# Mutating a nanobody against galactoside O-acetyltransferase

The target was galactoside O-acetyltransferase from Bacillota.

Target sequence: MNIFKYIFSIPKTILINFKIFPIKTAIKLPILVGYNLKIGEIHKNSIIINSPISRFMIKINITEGSEGVNFSYLKNGYLKVSKNSKIIFNGKADFAIGTAIRVEKEGIISFGSRFNCNKNCFFACDKNIIFGNNVLLGWNVNIRDCDGHKIFKNSRMINCDKEVVIGNNVWVGANVDILKGSQIPNNCIIGYRSCITKMFYEENCVIAGYPASILQKDVNWEI

Starting nanobody, numbered sequentially along the chain: QVQLVESGGGLVQAGGSLRLSCAASGSISLILEMGWYRQAPGKERELVAAILGGTLPTYADSVKGRFTISRDNAKNTVYLQMNSLKPEDTAVYYCNFNIFLRGSEDDPVEDYWGKGTPVTVSS

In silico complex, binder last:
């Protein structure tokens, strides 16, 4: 363990907690951030903890992730929550080094308890992204409920933001894209490099491909 | 302020059906989850069924295939269709809404609970 990265994280960790939370919560330091986390925008009440408060229950851009992969080109990580946009934590969460979280346009992203993601994941929320409990993401996973630009056909805008819902006990493989309007049922496994673009309804499946489909049924997984 | 109104409970024979309804009223910004819990005497309150994000259902193992949760978005109402009822389903059933509220000073996430509706399944 590199103890210096934790020591150097203390100033920014103090600043972010006291920026976001009232003093009663802030002194508990529920959020631990890496020293080099880039903060694009953050406000009072940008982050809501909907669970008992404990020290360092939320970790952003400081841990190595569950696989411990050490990439040569680590990103600084990024956090942006625009005015009236929200991140909700319903328990502990760990976002490994290089994670970027962007919530804009009064969007809401909600994480269930025991959320874990590996390095270099990206969350882009302009509407709603809702996770159940015990979700594990591999490295370089991208999740978005928005396109980023308007698309026109016959002078009529044809695209809109669409909610993303990811159920309980979901394992998402590395390099997966989860796009607007997606739904992943409970106890599903998303295969490496898949692209999820629609709602799936059946629990306990392996879902994979580009675009993704159900490959196996009646499966389980263990951390 | 959010208020919940439950209906549909009662006494039914084993093998019968009931439909529970719970309507949420008031100023609601976002419903994160809605559903039904139950508590039998001497036991802890347990999840029966819930809808995450308005679309994704979860069921307790003991009710899968027999109970169906659904919603009416226009009325902020959640339903529980209970079929093939067993005496083990006897409990007080509570609706629960987990709601994000936009306010003037803060924006809390709060759990709202109904008062409960008794369901008794006789042999």
């Amino acid at each position: 363990m590199n103890i210096f990265k934790y020591i150097f994280s203390i100033p920014k960790t103090i600043l972010i907690n006291f920026k976001i939370f009232p003093i009663k919560t802030a002194i508990k330091l529920p959020i631990l951030v890496g020293y080099n986390l880039k903060i694009g925008e953050i406000h009072k009440n940008s982050i809501i903890i909907n669970s008992p408060i404990s020290r360092f229950m939320i970790k952003i851009n400081i841990t190595e992730g569950s696989e411990g992969v050490n990439f040569s080109y680590l990103k600084n990580g990024y956090l942006k929550v625009s005015k009236n946009s929200k991140i909700i934590f319903n328990g502990k969460a760990d976002f490994a080094i290089g994670t970027a979280i962007r919530v804009e346009k009064e969007g809401i992203i909600s994480f269930g308890s025991r959320f874990n993601c590996n390095k270099n994941c990206f969350f882009a929320c302009d509407k709603n992204i809702i996770f159940g409990n015990n979700v594990l993401l591999g490295w370089n996973v991208n999740i978005r409920d928005c396109d980023g630009h308007k698309i026109f056909k016959n002078s009529r805008m044809i695209n809109c933001d669409k909610e993303v819902v990811i159920g309980n006990n979901v394992w998402v493989g590395a390099n997966v894209d989860i796009l607007k309007g997606s739904q992943i049922p409970n106890n599903c496994i998303i295969g490496y490099r898949s692209c999820i673009t629609k709602m799936f309804y059946e629990e306990n499946c392996v879902i994979a491909g580009y675009p993704a489909s159900i490959l196996q049924k009646d499966v389980n997984w263990e951390i | 302020q959010v208020q919940l109104v439950e209906s549909g409970g009662g006494l039914v024979q084993a093998g019968g059906s009931l439909r529970l309804s719970c309507a949420a009223s008031g100023s609601i910004s976002l419903i994160l989850e809605m559903g039904w819990y139950r508590q039998a005497p001497g036991k802890e309150r347990e999840l029966v069924a819930a809808i995450l994000g308005g679309t994704l259902p979860t069921y307790a193992d003991s009710v899968k295939g027999r109970f169906t949760i659904s919603r009416d978005n226009a009325k902020n109402t959640v339903y529980l269709q209970m079929n093939s009822l067993k005496p083990e389903d006897t409990a007080v059933y509570y609706c629960n809404f987990n709601i994000f509220l936009r306010g003037s000073e803060d924006d809390p996430v709060e759990d709202y609970w109904g008062k409960g509706t008794p369901v008794t399944v006789s042999s």

All structures and changes in binding described here were computed, and none was checked by experiment.

1. The nanobody received Gly53 to Asn, Phe100 to Val and Asp106 to Asn. Phe100, in CDR3, had rested against target Ile48, Lys86, Ile88 and Ile108, while the other two made only glancing contact. Predicted affinity fell sharply, leaving the starting design as the incumbent. Both asparagines formed hydrogen bonds, to target Glu163 and Asn45, but Val100 retained only Ile88. The new bonds probably could not repay the lost packing.

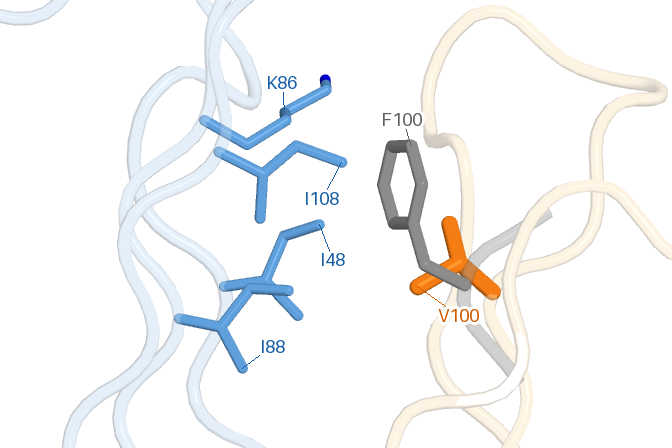
Phe100 to Val, with the old side chain in gray, the new one in orange, and target Ile48, Lys86, Ile88 and Ile108 in blue. In every panel, a dashed line is a polar contact in that particular model; the text follows the consensus of the predictions, so the two can differ.

2. This variant combined Gly53 to Leu and Leu56 to Ser in CDR2 with Val109 to Glu in CDR3. Leu56 had lain against target Val165, Gln183 and Pro185, and Val109 against target Asn50 and Ile88. The set was predicted to be strongly deleterious. No reliable binding pose emerged, though putting polar groups on largely hydrophobic patches was a plausible cause.

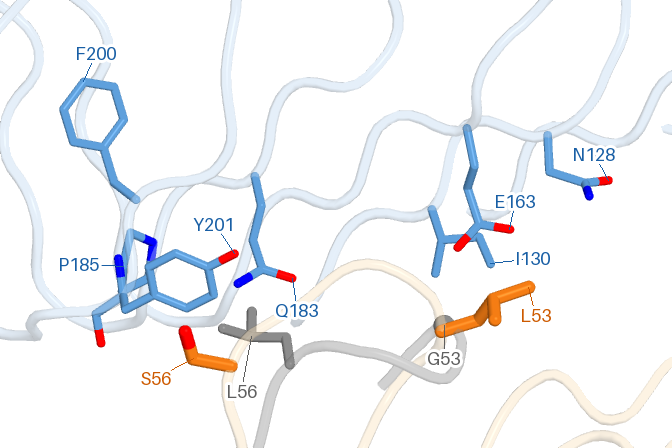
Leu56 to Ser and Gly53 to Leu, overlaid on the incumbent's pose, with target Ile130, Glu163, Gln183 and Pro185.

3. The binder mutations were Thr55 to Glu, Leu56 to Tyr and Asn98 to Tyr. Thr55, beside Leu56 in CDR2, had hydrogen-bonded to target Gln183 and leaned on Met199, while Asn98 in CDR3 grazed target Asn50. The variant was expected to be a much weaker binder. Its placement was uncertain, and the larger side chains may not have fitted around target Gln183.

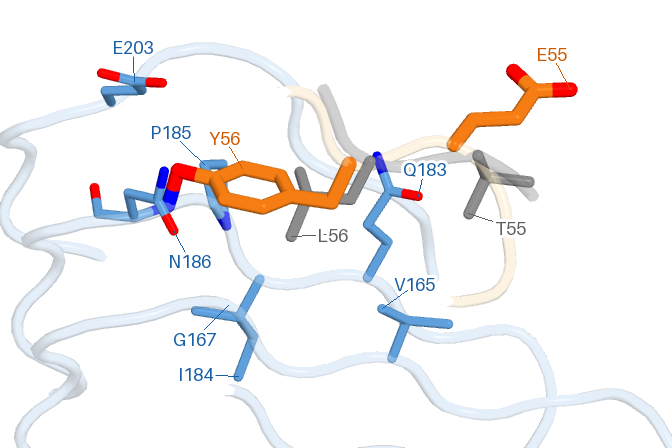
Leu56 to Tyr and Thr55 to Glu, with target Val165, Gln183, Pro185 and Asn186.

4. Leu56 to Val and Pro57 to Leu in CDR2 came with Asp107 to His in CDR3. Pro57 had brushed target Asn186 and Glu203, and Asp107 had formed a salt bridge with target Lys86. The combination was computed to be highly unfavorable. Val56 and Leu57 made backbone hydrogen bonds with target Asn186, but the Leu56 packing and the salt bridge disappeared. Binder Thr55, Thr58 and Lys64 also lost polar contacts, suggesting that the region had shifted.

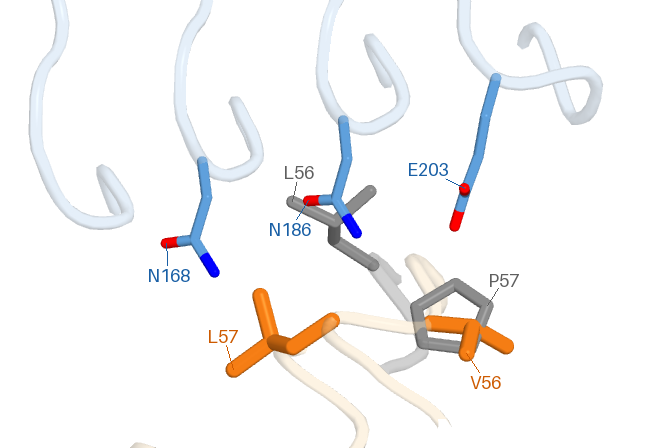
Leu56 to Val and Pro57 to Leu, with the incumbent overlaid on the new pose beside target Asn168, Asn186 and Glu203.

5. CDR1 received Leu30 to Ile and Leu32 to Lys. Leu30 had contacted target Ile108 and Asn128, and Leu32 had sat on target Ile88. The pair was expected to hurt badly. There was no dependable pose to inspect, but burying a charged lysine against isoleucine would probably be costly.

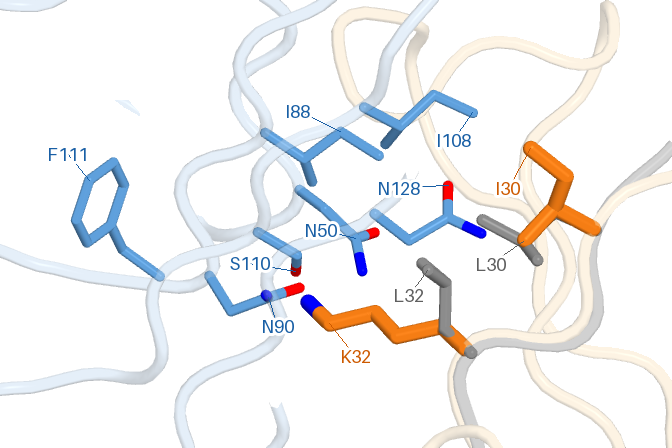
Leu30 to Ile and Leu32 to Lys, overlaid on the incumbent's pose, with target Ile88, Ile108 and Asn128.

6. Two binder leucines became aromatic, through Leu32 to Tyr and Leu56 to Tyr. The first had touched target Ile88, and the second target Val165, Gln183 and Pro185. Predicted affinity fell steeply. The complex could not be modelled with confidence, perhaps because one or both sites lacked room for a rigid ring with a polar tip.

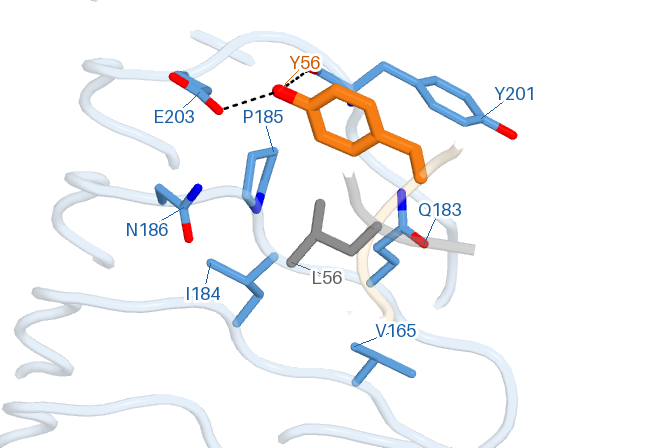
Leu56 to Tyr, with target Val165, Gln183, Ile184 and Pro185.

7. Thr58 to Ser in CDR2 was joined by Ile99 to Val and Asp106 to Glu in CDR3. Thr58 had hydrogen-bonded to target Asn186, Ile99 had no lasting contact, and Asp106 had skimmed target Asn45. The set was predicted to be beneficial, and all three mutations entered the incumbent. Ser58 and Glu106 touched the target only lightly, and binder Phe100 lost its packing on target Ile48 and Ile88. The contacts did not explain the gain.

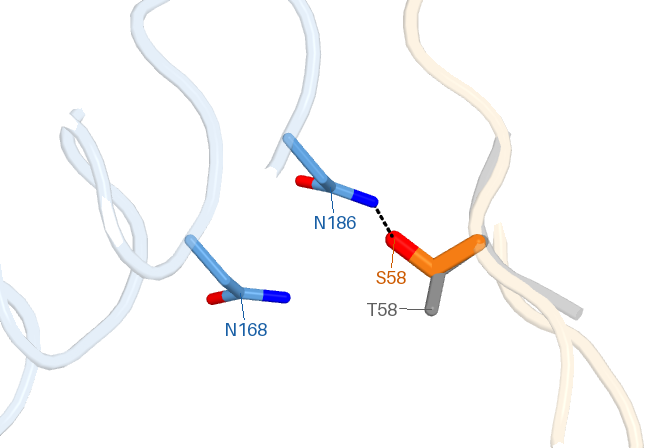
Thr58 to Ser, with target Asn168 and Asn186.

8. The nanobody next took Leu52 to Tyr, Phe100 to Tyr and Val109 to Leu. Leu52, in CDR2, had covered target Ile130 and Val165, while Phe100 met target Lys86 and Ile108, and Val109 met target Asn50 and Ile88. The result was computed to be very unfavorable. Both CDR3 replacements added packing on target Ile48, but Tyr52 merely grazed target Val165. Losing the hydrophobic fit in CDR2 may have outweighed those additions.

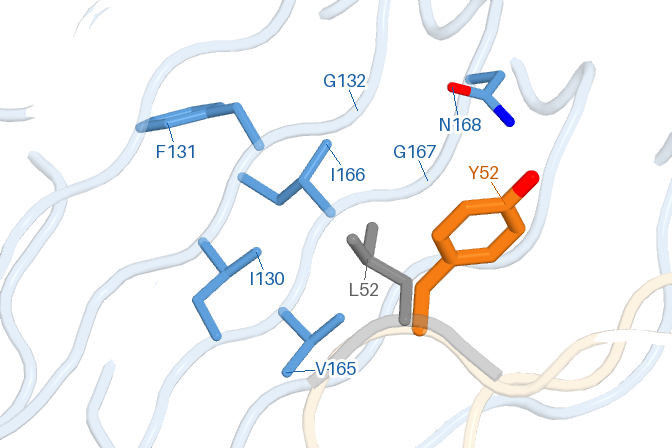
Leu52 to Tyr, with target Ile130, Phe131, Val165 and Ile166.

9. Leu30 to Ala, Leu52 to Phe and Leu56 to Asn replaced binder leucines that had together covered target residues including Ile108, Ile130, Val165 and Pro185. This variant was expected to be a far weaker binder. It had no trustworthy pose. Shrinking one leucine, enlarging another and making the third polar probably disturbed too much of the hydrophobic surface.

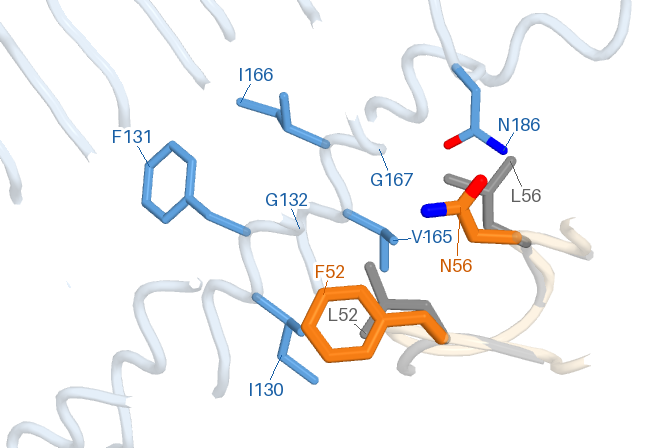
Leu56 to Asn and Leu52 to Phe, overlaid on the incumbent's pose, with target Ile130, Val165 and Asn186.

10. CDR2 received Leu52 to Arg, Gly54 to Lys and Thr55 to Ser. Leu52 had rested on target Ile130 and Val165, Gly54 had no stable partner, and Thr55 had engaged target Gln183 and Met199. The mutations were predicted to be severely deleterious. No clear binding arrangement was found, and a charged arginine facing a nonpolar patch was one likely reason.

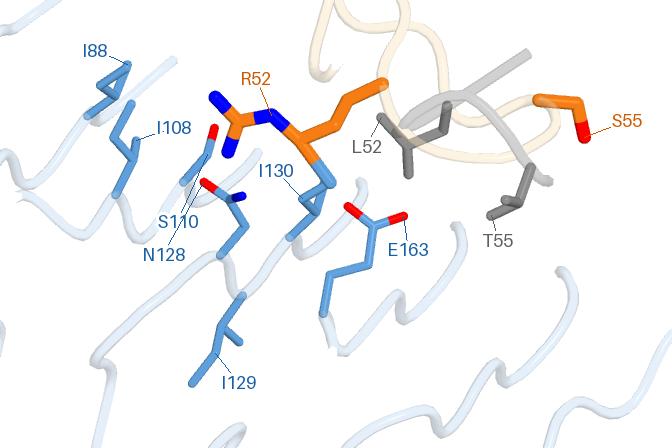
Leu52 to Arg and Thr55 to Ser, with target Ile108, Asn128, Ile130 and Glu163.

11. The binder mutations were Gly53 to Asp, Leu56 to Val and Phe100 to Trp. Gly53 had sat close to target Ile130, Glu163 and Val165, Leu56 on the patch around target Pro185, and Phe100 against target Lys86 and Ile108. Predicted affinity fell a long way. The pose was unresolved, so repulsion between Asp53 and target Glu163 was only a possibility, as was the shorter reach of Val56.

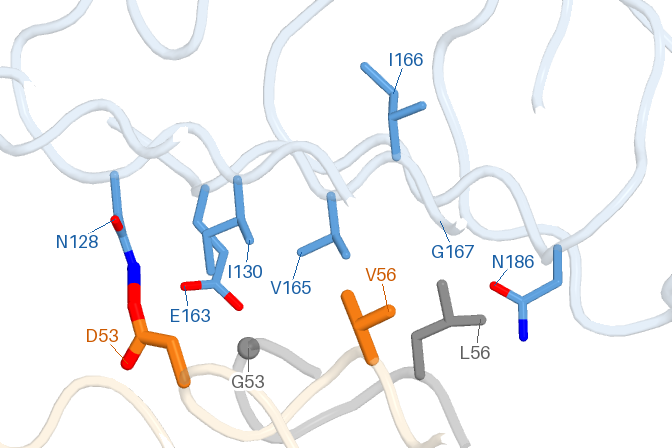
Leu56 to Val and Gly53 to Asp, with target Ile130, Glu163, Val165 and Asn186.

12. Thr55 to Ser in CDR2 was paired with Glu105 to Thr in CDR3. Thr55 had contacted target Gln183 and Met199, while Glu105 only brushed target Asn45. The pair was predicted to be roughly neutral and was not carried forward. Ser55 kept the hydrogen bond to Gln183 but lost the Met199 packing, and binder Gly54 gained a backbone hydrogen bond to target Glu163. The hydroxyl at position 55 therefore seemed more useful than the methyl group.

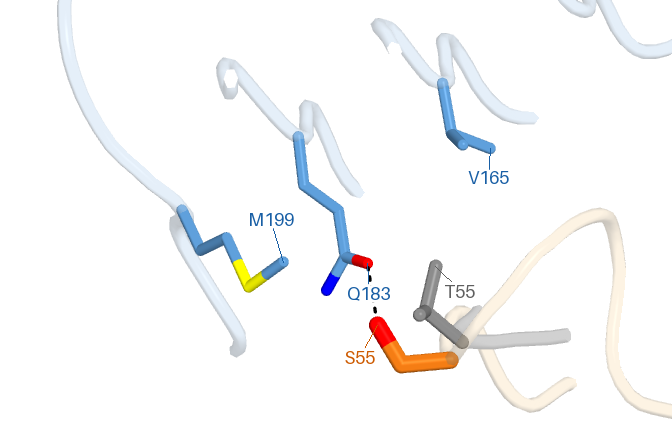
Thr55 to Ser, with target Val165, Gln183 and Met199.

13. Met34 to Val in CDR1 was paired with Phe100 to Ala in CDR3. Met34 had no persistent target contact, while Phe100 had pressed on target Lys86 and Ile108. The pair was expected to help, and this variant became the incumbent. Ala100 hardly touched the target, but binder Leu32 gained packing on target Ile130, Gly54 a backbone hydrogen bond to target Glu163, and Arg102 a hydrogen bond to the backbone of target Lys127, while losing one to Asn84. Removing the ring may have let the loops settle differently, although Val34 could also have contributed.

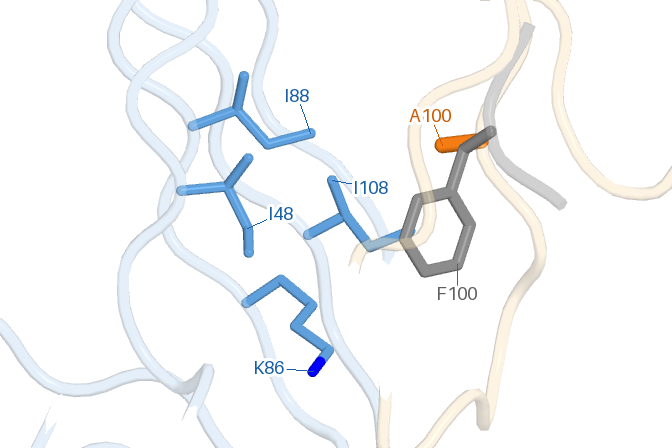
Phe100 to Ala, with target Ile48, Lys86, Ile88 and Ile108.

14. The nanobody received Thr55 to Ser, Glu105 to Ile and Asp107 to Gln. In the incumbent, Thr55 bonded to target Gln183, Glu105 made backbone hydrogen bonds with target Asn45 and Lys86, and Asp107 lay against target Ile48. Predicted affinity fell. Ser55 kept its bond, but Ile105 only grazed Asn45 and Gln107 lost steady contact. Binder Arg102, Gly103 and Ser104 lost hydrogen bonds too, suggesting that the CDR3 mutations had unseated the loop.

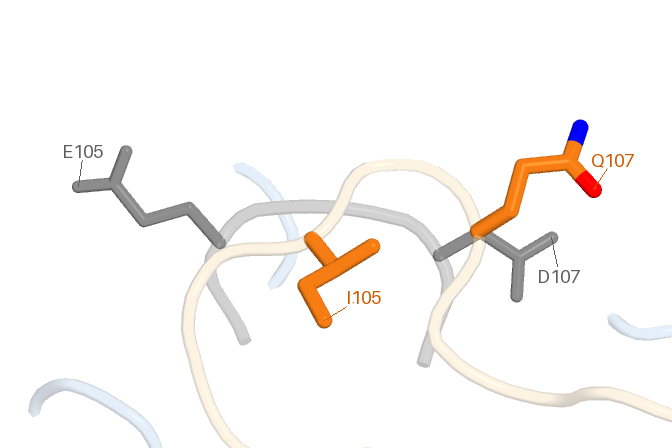
Glu105 to Ile and Asp107 to Gln, with the incumbent overlaid on the new pose and no target residue near enough to draw.

15. This variant carried the binder mutations Gly53 to Ser, Arg102 to Lys and Val109 to Tyr. Gly53 had lain near target Ile130 and Val109 on target Ile88, while Arg102 had hydrogen-bonded to target Asn128 and the backbone of target Glu106 and Lys127. The set was computed to be strongly unfavorable. No convincing pose resulted. Lysine may have failed to reproduce arginine's fan of hydrogen bonds, or either enlarged residue may have crowded the interface.

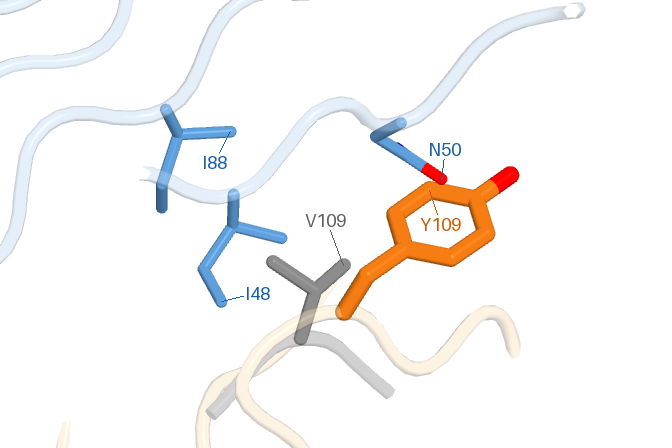
Val109 to Tyr, overlaid on the incumbent's pose, with target Ile48, Asn50 and Ile88.

16. CDR3 received Ala100 to Trp, Ser104 to Lys and Glu105 to His. Ala100 had lightly touched target Ile88 and Ile108, and both other residues had made backbone hydrogen bonds with target Lys86. The mutations were expected to hurt greatly. Trp100 packed against target Lys86, Ile88 and Ile108, and binder Asp107 regained its salt bridge. However, those backbone bonds to Lys86 vanished, binder Leu32 left target Ile130, and binder Ser58 lost a bond to target Asn186. The large ring may have gained local contact at the expense of the wider fit.

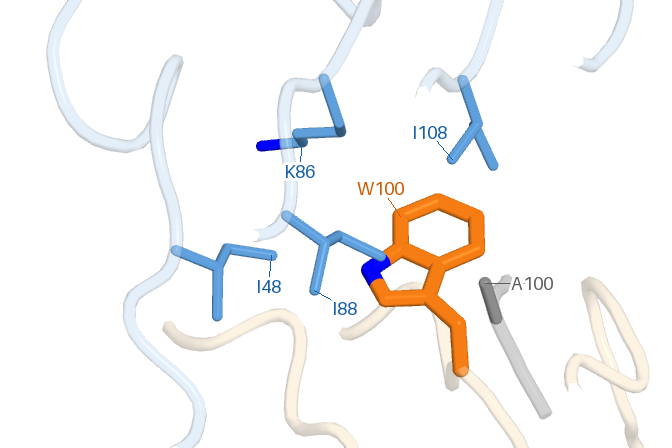
Ala100 to Trp, with target Ile48, Lys86, Ile88 and Ile108.

17. Gly53 to Pro and Leu56 to Tyr in CDR2 came with Ser104 to Lys in CDR3. Gly53 had skirted target Val165, Leu56 had packed against it, and Ser104 had made a backbone bond with target Lys86. The variant was expected to be a much weaker binder. Its position on the target was uncertain. Proline may have distorted CDR2, and tyrosine may again have been a poor match for the leucine's site.

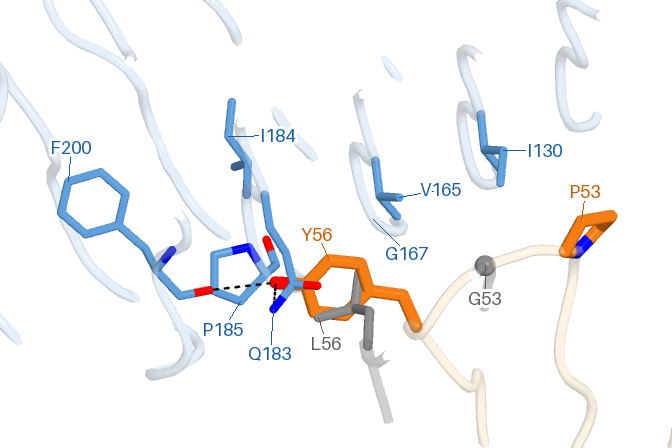
Leu56 to Tyr and Gly53 to Pro, with target Ile130, Val165, Gln183 and Pro185.

The best design overall was variant 13, which carried Met34 to Val, Thr58 to Ser, Ile99 to Val, Phe100 to Ala and Asp106 to Glu. It had a confidently modelled interface and was expected to be a stronger binder than the starting nanobody.

Final sequence: QVQLVESGGGLVQAGGSLRLSCAASGSISLILEVGWYRQAPGKERELVAAILGGTLPSYADSVKGRFTISRDNAKNTVYLQMNSLKPEDTAVYYCNFNVALRGSEEDPVEDYWGKGTPVTVSS

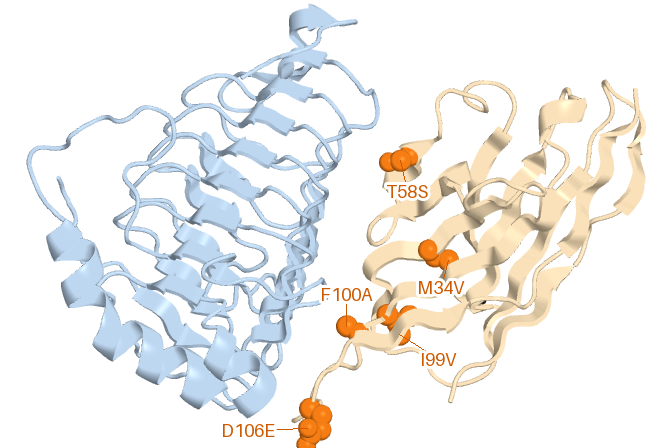
The final complex, with the target in pale blue, the binder in pale orange, and side chains that differ from the start as orange spheres.

The predictions favored medium-sized aliphatic side chains against this target's hydrophobic strands. Binder Leu30 covered target Ile108, Leu32 and Leu52 shared target Ile130, Leu52 and Leu56 shared target Val165, and Val109 sat on target Ile88. Around that core, the favored design had small hydroxyl side chains at binder positions 55 and 58 for target Gln183 and Asn186, and framework Lys64 for a salt bridge with target Glu203.

In CDR3, the predictions favored alanine at position 100, tested together with Val34 in CDR1. In that arrangement, binder Arg102 bonded to the target's backbone, residues 103 to 106 made backbone hydrogen bonds along target Asn45, Asn84 and Lys86, and binder Asp107 and Pro108 rested on target Ile48. A smaller residue at position 100 was no guarantee, since the variant containing valine there fared poorly.

The predictions argued against replacing binder Gly53, and against charged, polar or aromatic substitutes for the interface leucines and Val109. Even aliphatic swaps at those sites appeared only in unfavorable variants, although mutations always came in groups and no single one could be blamed. Above all, the predictions favored keeping the leucine packing and the CDR3 backbone bonds intact over adding bulk for extra local contact.